A binder for this site had to suit two kinds of chemistry. The target, an ATP-grasp domain-containing protein from Symbiodinium, offered a loop with polar backbone groups and nearby charges, right beside a helix rich in oily side chains. Polar groups need partners when they leave water, while oily ones need a close fit.

Target: MISEYRVYVVRGEIRAVCHYKGPSEGLGALDVTVVEEAVQTLCKSPEGEGLAGFGMDFAVLEEGTCLVEVNDGFSLGKYEGISGQDYTDLLVARWQSLMQSAA

Starting binder, a 90-residue minibinder: MSKLSIKEVLKIVKKKGIKIKVTYEKNKNGKIVGVDVKASGDLLTAMLMPPIKLEIIKKLDPEFADEFEDAIDEIESDPKFEKILEKLLN

Modelled complex:
């Protein structure tokens, strides 16, 4: 494992890409195409429909960029690279979606 | 109109046996660059997380805490919040 990143998504839109471990340049650079495809795939899937606000953790390996984990917006921690407004938008979006499905 | 204080949240967490794991992420210089919060994915636990996150944010990023607290207040003012919370606690 060369590097790790957390990607914050609100209503299908990437709001932040936060590097938190390892080198961010060279071999540790995140493949943003992999990230974008993973976000779209999740948002179109039954599992991702209605999440609205969530995080995706990626690891960069020698083989490339890999999705490691999807984090629920209610339990999602905050890294330095996301603005307070975007983090708040994520929480609110997740809440709104949850209330629509729980009603 | 019901508001969840951190005291009330912690009482519920203890009574229900909810497990919450907070992990602080540090860079090579030892500076905290993030916090990760792990908890079960059930609806009750999800509804209790924002007040807990607020207490963490107050310690790590106090300038943001007021904005985050306002967002929590907006969520908790939804009439559905109180109805769902009451059902889950009974």
């Amino acid at each position: 494992m060369i590097s790790e990143y957390r990607v914050y998504v609100v209503r299908g839109e990437i709001r932040a890409v936060c590097h938190y471990k390892g080198p961010s340049e060279g071999l540790g650079a995140l493949d943003v195409t992999v990230v974008e495809e993973a976000v779209q795939t999740l948002c179109k899937s039954p599992e991702g429909e209605g999440l609205a606000g969530f995080g995706m953790d990626f690891a960069v390996l020698e083989e490339g960029t890999c999705l490691v984990e999807v984090n629920d917006g209610f339990s999602l921690g905050k890294y330095e690279g996301i603005s307070g407004q975007d983090y708040t938008d994520l929480l609110v979006a997740r809440w709104q979606s949850l209330m629509q499905s729980a009603a | 109109m019901s508001k969840l204080s951190i005291k009330e949240v912690l009482k519920i967490v203890k009574k229900k046996g909810i497990k919450i794991k907070v992990t602080y992420e540090k860079n090579k210089n030892g500076k905290i660059v993030g916090v990760d919060v792990k908890a079960s994915g059930d609806l009750l636990t999800a509804m209790l997380m924002p007040p807990i996150k607020l207490e963490i944010i107050k310690k790590l990023d106090p300038e943001f805490a007021d904005e985050f607290e306002d967002a929590i207040d907006e969520i908790e003012s939804d009439p559905k919040f109180e109805k769902i919370l009451e059902k889950l606690l009974n």

Every structure and binding outcome here was computed, and none was measured. The starting binder laid its second strand along the target loop and set three helices against the oily face. Each variant was built on, and compared with, the best design so far; all substitutions were in the binder.

## A46V

A46V was predicted to rank about level with the starting design. In the binder's second helix, alanine and valine both rested on target F74, so the extra bulk found no new partner. Alanine stayed.

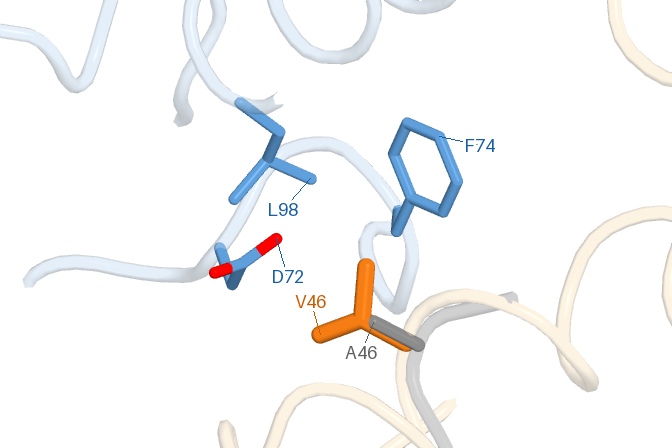
A46V near target F74 and L98, with the old side chain gray, the new one orange and target residues blue. In every panel, a dashed line is a polar contact in that particular model; the text counts only contacts that most of the models share.

## V35D + L43S + K53D

The V35D + L43S + K53D form was predicted to grip far less tightly, and had no reliable pose. Binder V35 had paired with the backbone of target K78, L43 had touched target L98, and K53 had hydrogen-bonded to the target loop and Y87. Acids and a small polar residue probably suited these places poorly, though the blame could not be divided.

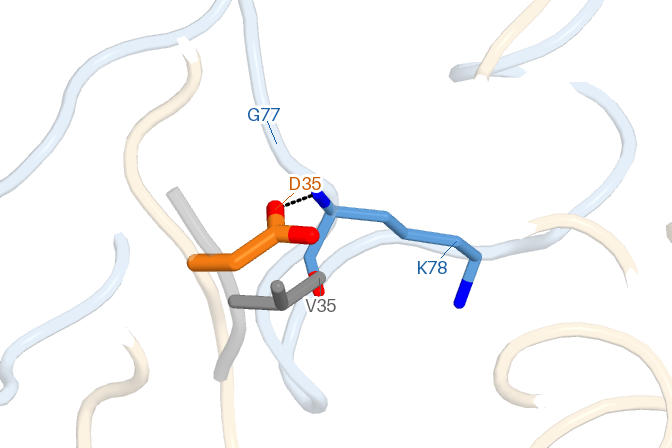
V35D beside target G77 and K78.

## I84Y

I84Y was about neutral for modelled binding. In the fourth helix, tyrosine kept isoleucine's contact with target M99, reached target A102 and hydrogen-bonded to its backbone. These additions brought no clear benefit, and isoleucine stayed.

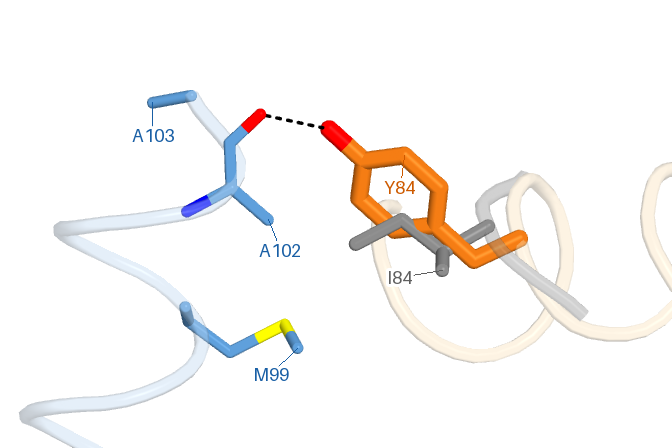
I84Y near target M99, A102 and A103.

## M47F

The predicted effect of M47F was an improvement, and it was carried forward. Methionine in the second helix had lain against target W95; phenylalanine lay against target L98 and M99. A broad ring probably covered that oily patch better, even though the binder lost salt bridges to target K78 and E80.

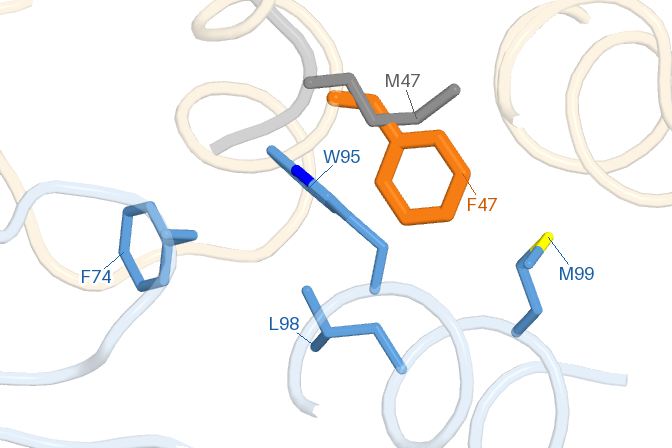
M47F among target F74, W95, L98 and M99.

## L60P

In the L60P variant, the computed interaction was greatly weakened. Binder L60 had leaned on target K78, and with proline no convincing pose emerged. Proline lacks a backbone hydrogen-bond donor and may have distorted the end of the second helix.

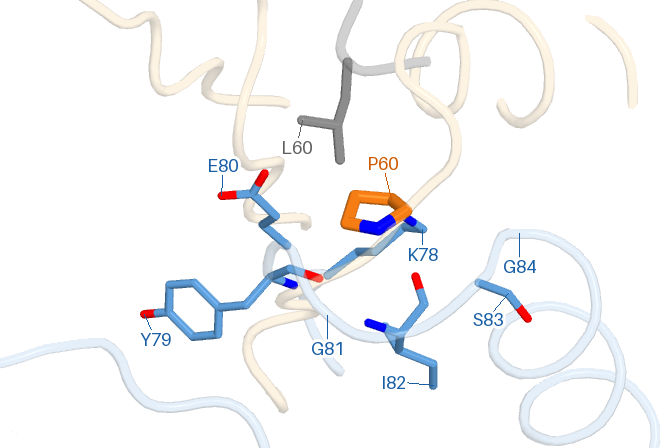
L60P, laid onto the earlier design's pose, beside target residues K78 to G84.

## L43R + F47Y + I84V

L43R + F47Y + I84V gave predicted binding comparable to the best design so far, and was not kept. Where leucine had grazed the target, arginine hydrogen-bonded to target S101 and the L98 backbone. Tyrosine preserved the ring's contacts with target L98 and M99, while valine lost M99 and only brushed A102. Gains and losses may have cancelled.

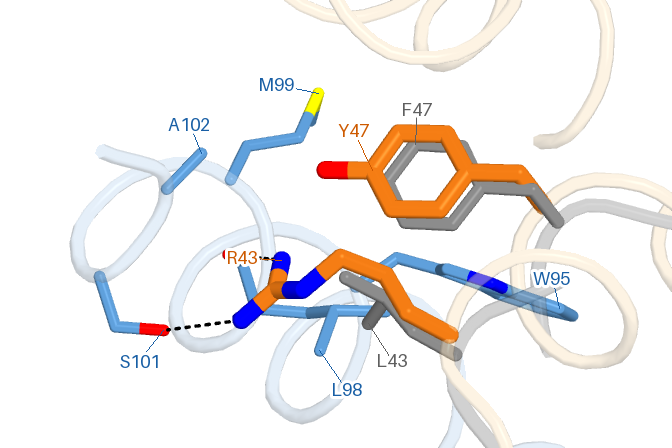
F47Y and L43R near target W95, L98, M99, S101 and A102.

## D36M

Modelling placed D36M far below the best design so far, with no dependable pose. Aspartate on the binder's second strand had formed a salt bridge with target R6. Methionine could not, which suggested that this charge pair helped position the strand.

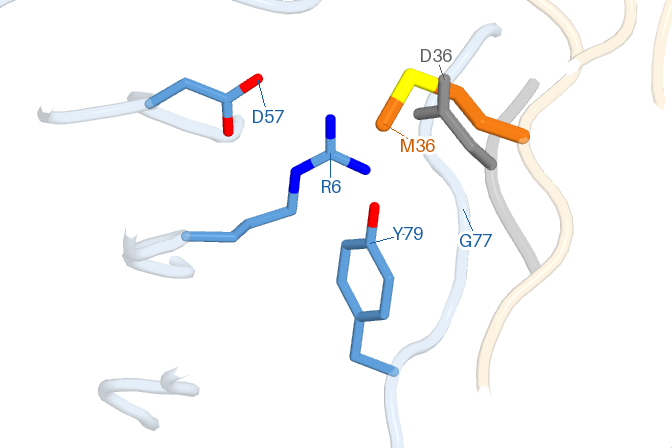
D36M near target R6, D57, G77 and Y79.

## V33I + F64L + F68M

The V33I + F64L + F68M form was expected to hold the target less tightly. Isoleucine kept the strand's bond to target E80 and added target Y20. In the third helix, leucine traded target Q85 and T88 for K78 and Y87, while methionine kept target Y87 but lost L91. Removing two rings may have loosened the fit, but no substitution was isolated.

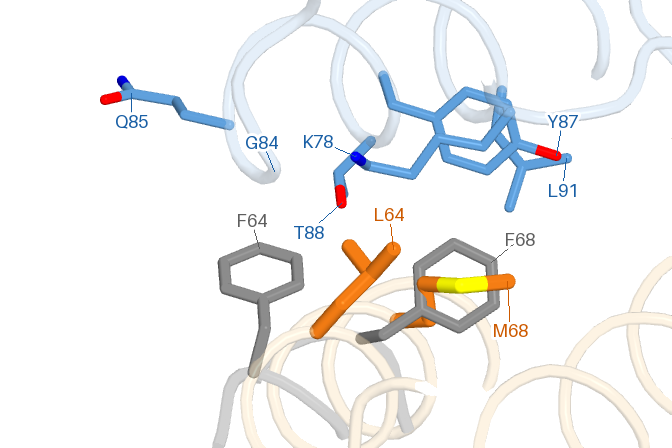
F64L and F68M near target K78, G84, Y87, T88 and L91.

## E76M

E76M helped predicted binding and was retained. Neither residue at this third-helix position touched the target steadily. Neighbouring binder I75 gained target M99, but the contacts did not really explain the improvement.

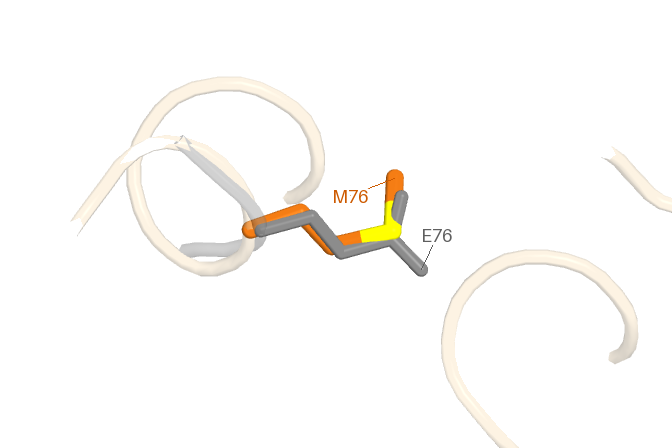
E76M, with no target residue close enough to draw.

## V37N

The computed effect of V37N was an improvement, so the best design so far now carried M47F + E76M + V37N. Both strand residues sat against target S75. Elsewhere binder M49 gained target W95 while other contacts disappeared, leaving the cause unclear.

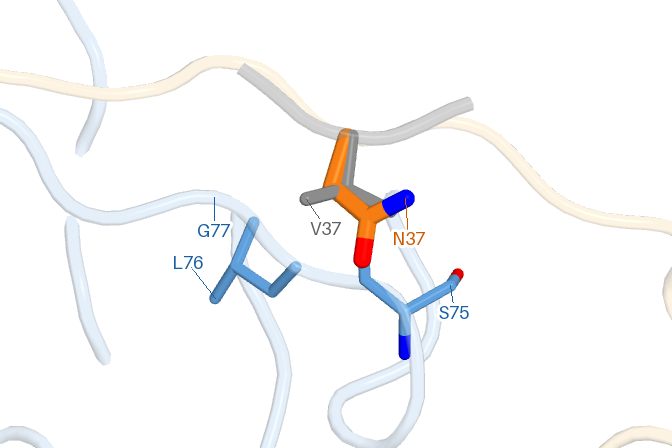
V37N beside target S75, L76 and G77.

## V13A + N37V + I57F

With V13A + N37V + I57F, the modelled interaction was much weakened. Binder position 13 stayed clear of the target, and the restored valine only skimmed target S75 and G77. Phenylalanine, in the second helix, added target K78 to isoleucine's contact with Y87. Binder V35 lost its packing on target G77 and K78, hinting at a disturbed strand.

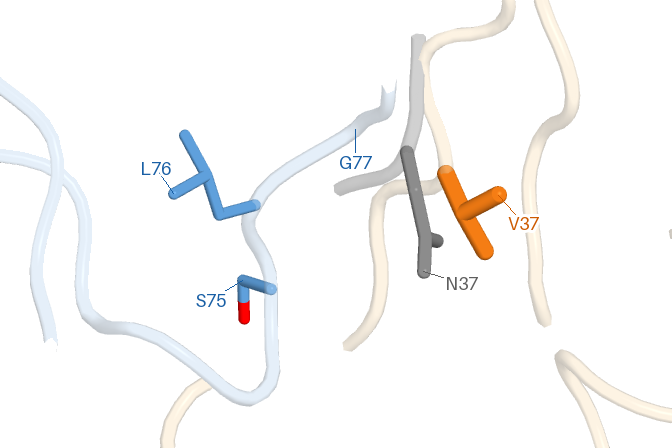
N37V beside target S75, L76 and G77.

## K53Y

K53Y reduced predicted binding. Lysine in the second helix had hydrogen-bonded to target Y87 and the L76 backbone. Tyrosine bonded to the target F74 and L76 backbones and nestled among F74, Y87, L91 and W95. However, the Y87 hydrogen bond vanished and binder N37 left target S75, so the ring may have fitted poorly with these particular neighbours.

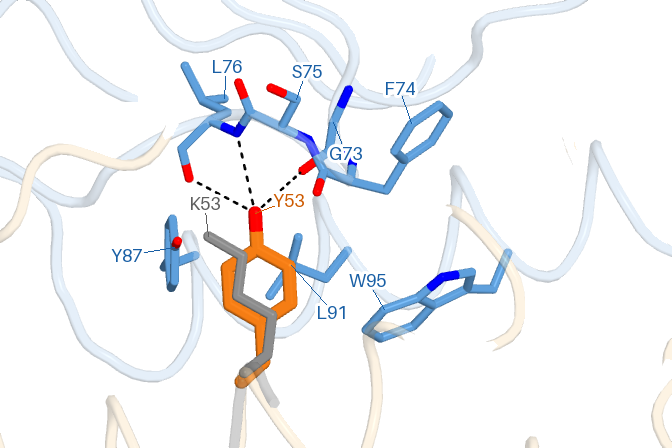
K53Y among target F74, S75, L76, Y87, L91 and W95.

## D78N

D78N was predicted to rank about level with the best design so far. This binder loop position touched target M99 with or without its charge, which apparently mattered little. Aspartate stayed.

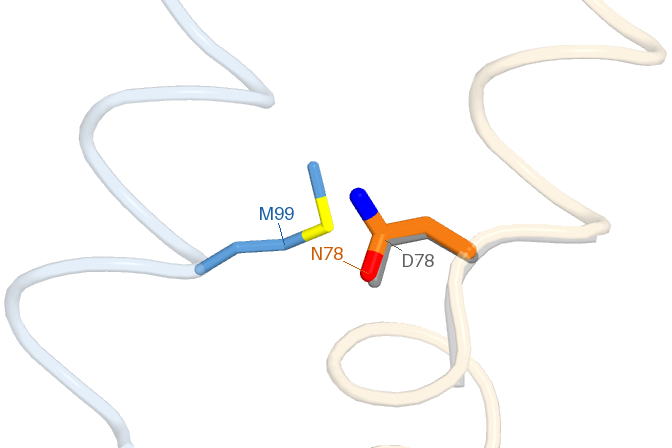
D78N beside target M99.

## I57F

The I57F form was predicted to bind far less tightly. The ring again reached target K78 as well as Y87, while binder V35 lost packing on target G77 and K78, and binder N37 lost target S75. In this setting, the added bulk seemed to unsettle the strand.

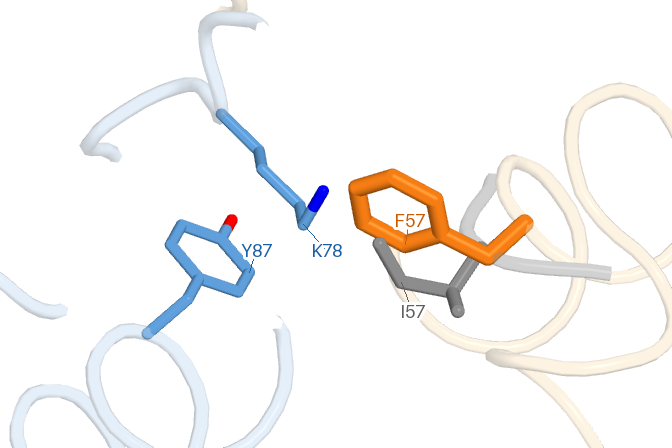
I57F beside target K78 and Y87.

## K53Y + I57F + D70K

K53Y + I57F + D70K hindered modelled binding. Tyrosine bonded to the target backbone from F74 to L76, phenylalanine met target K78 and Y87, and position 70 made no lasting contact. Binder N37 again lost target S75, so the strand may still have sat poorly.

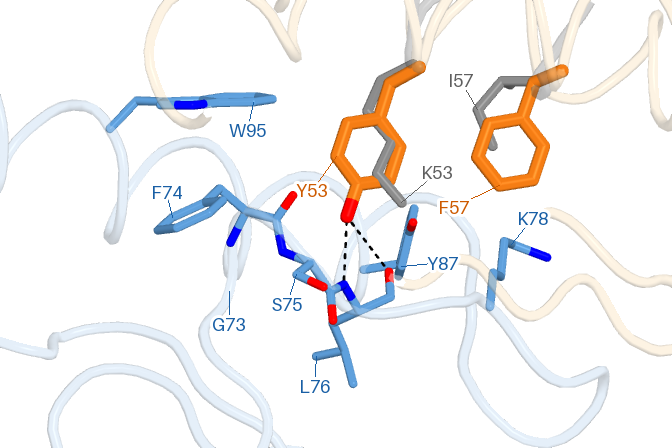
K53Y and I57F near target F74, L76, K78, Y87 and W95.

## V35Q

The predicted effect of V35Q was a large reduction. Valine had packed against target G77 and K78 and bonded to the K78 backbone; glutamine held no stable contact. Binder K38 also lost its salt bridge to target E69. As with the earlier aspartate, a polar side chain here seemed to upset strand pairing.

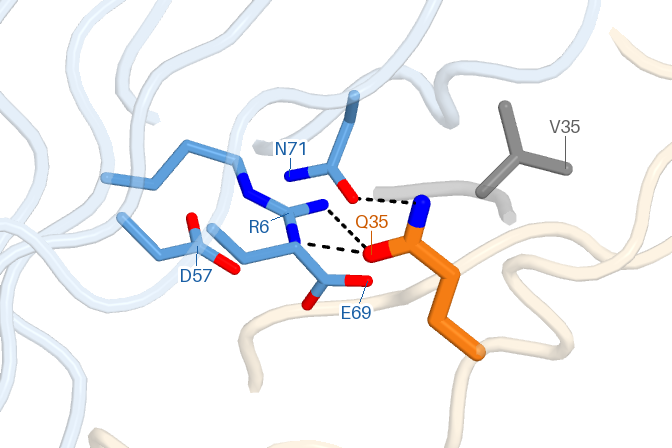
V35Q, with the old binder laid onto the new pose, near target R6, D57, E69 and N71.

## N37V + K53Y + I57F

In the N37V + K53Y + I57F variant, the computed interaction was strengthened, and all three substitutions were kept. Valine exchanged asparagine's contact with target S75 for packing on G77 and a backbone hydrogen bond to L76. Tyrosine bonded to the target F74 and L76 backbones and lay against F74, L91 and W95, while phenylalanine covered target K78 and Y87. Each ring alone had lowered predicted binding, so the three probably worked together, with the strand settling into a fit that accommodated both.

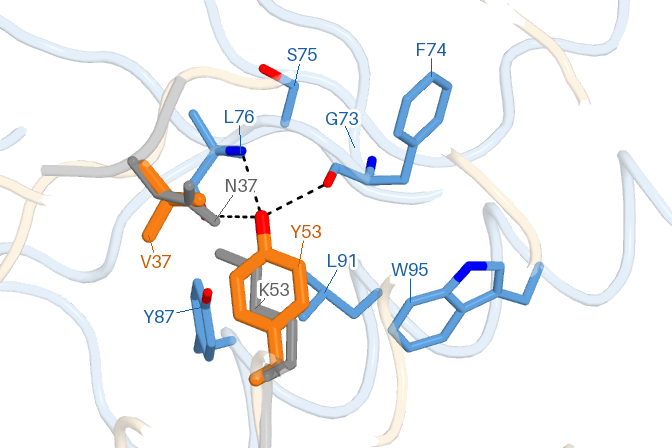
K53Y and N37V near target F74, S75, L76, Y87, L91 and W95.

## What the predictions favored

That variant was the best overall, with predicted binding far better than the start and a confidently modelled interface. It carried M47F + K53Y + I57F + E76M, with position 37 back to valine.

Final binder: MSKLSIKEVLKIVKKKGIKIKVTYEKNKNGKIVGVDVKASGDLLTAFLMPPIYLEIFKKLDPEFADEFEDAIDEIMSDPKFEKILEKLLN

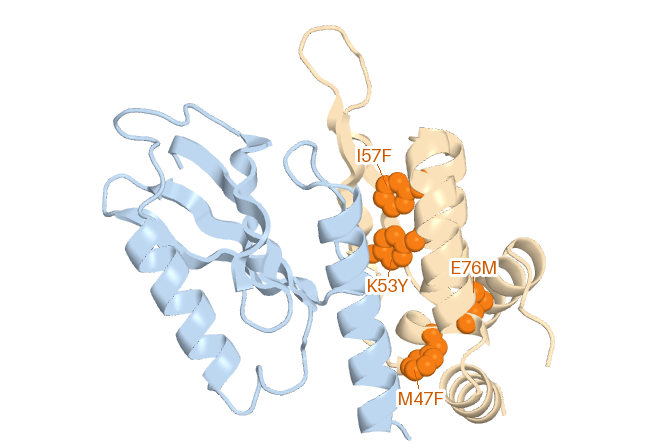
The final complex, with the target pale blue, the binder pale orange and side chains that differ from the start as orange spheres.

Along the target loop, the predictions favored a paired strand, with binder V35 and V37 bonding to the target K78 and L76 backbones. Binder D36 supplied an acid for target R6, and binder K38 a base for target E69.

On the oily face, they favored aromatic side chains: binder F47 against target L98 and M99, and binder F64 and F68 along the target helix from G84 to L91. Binder Y53 and F57 were favored only together and with V37. Methionine at binder position 76 was preferred for unexplained reasons, while positions 46, 78 and 84 tolerated the changes tried.

What they argued against was a polar residue at binder position 35, losing the acid at 36, proline at 60, and adding a ring at 53 or 57 without its partners.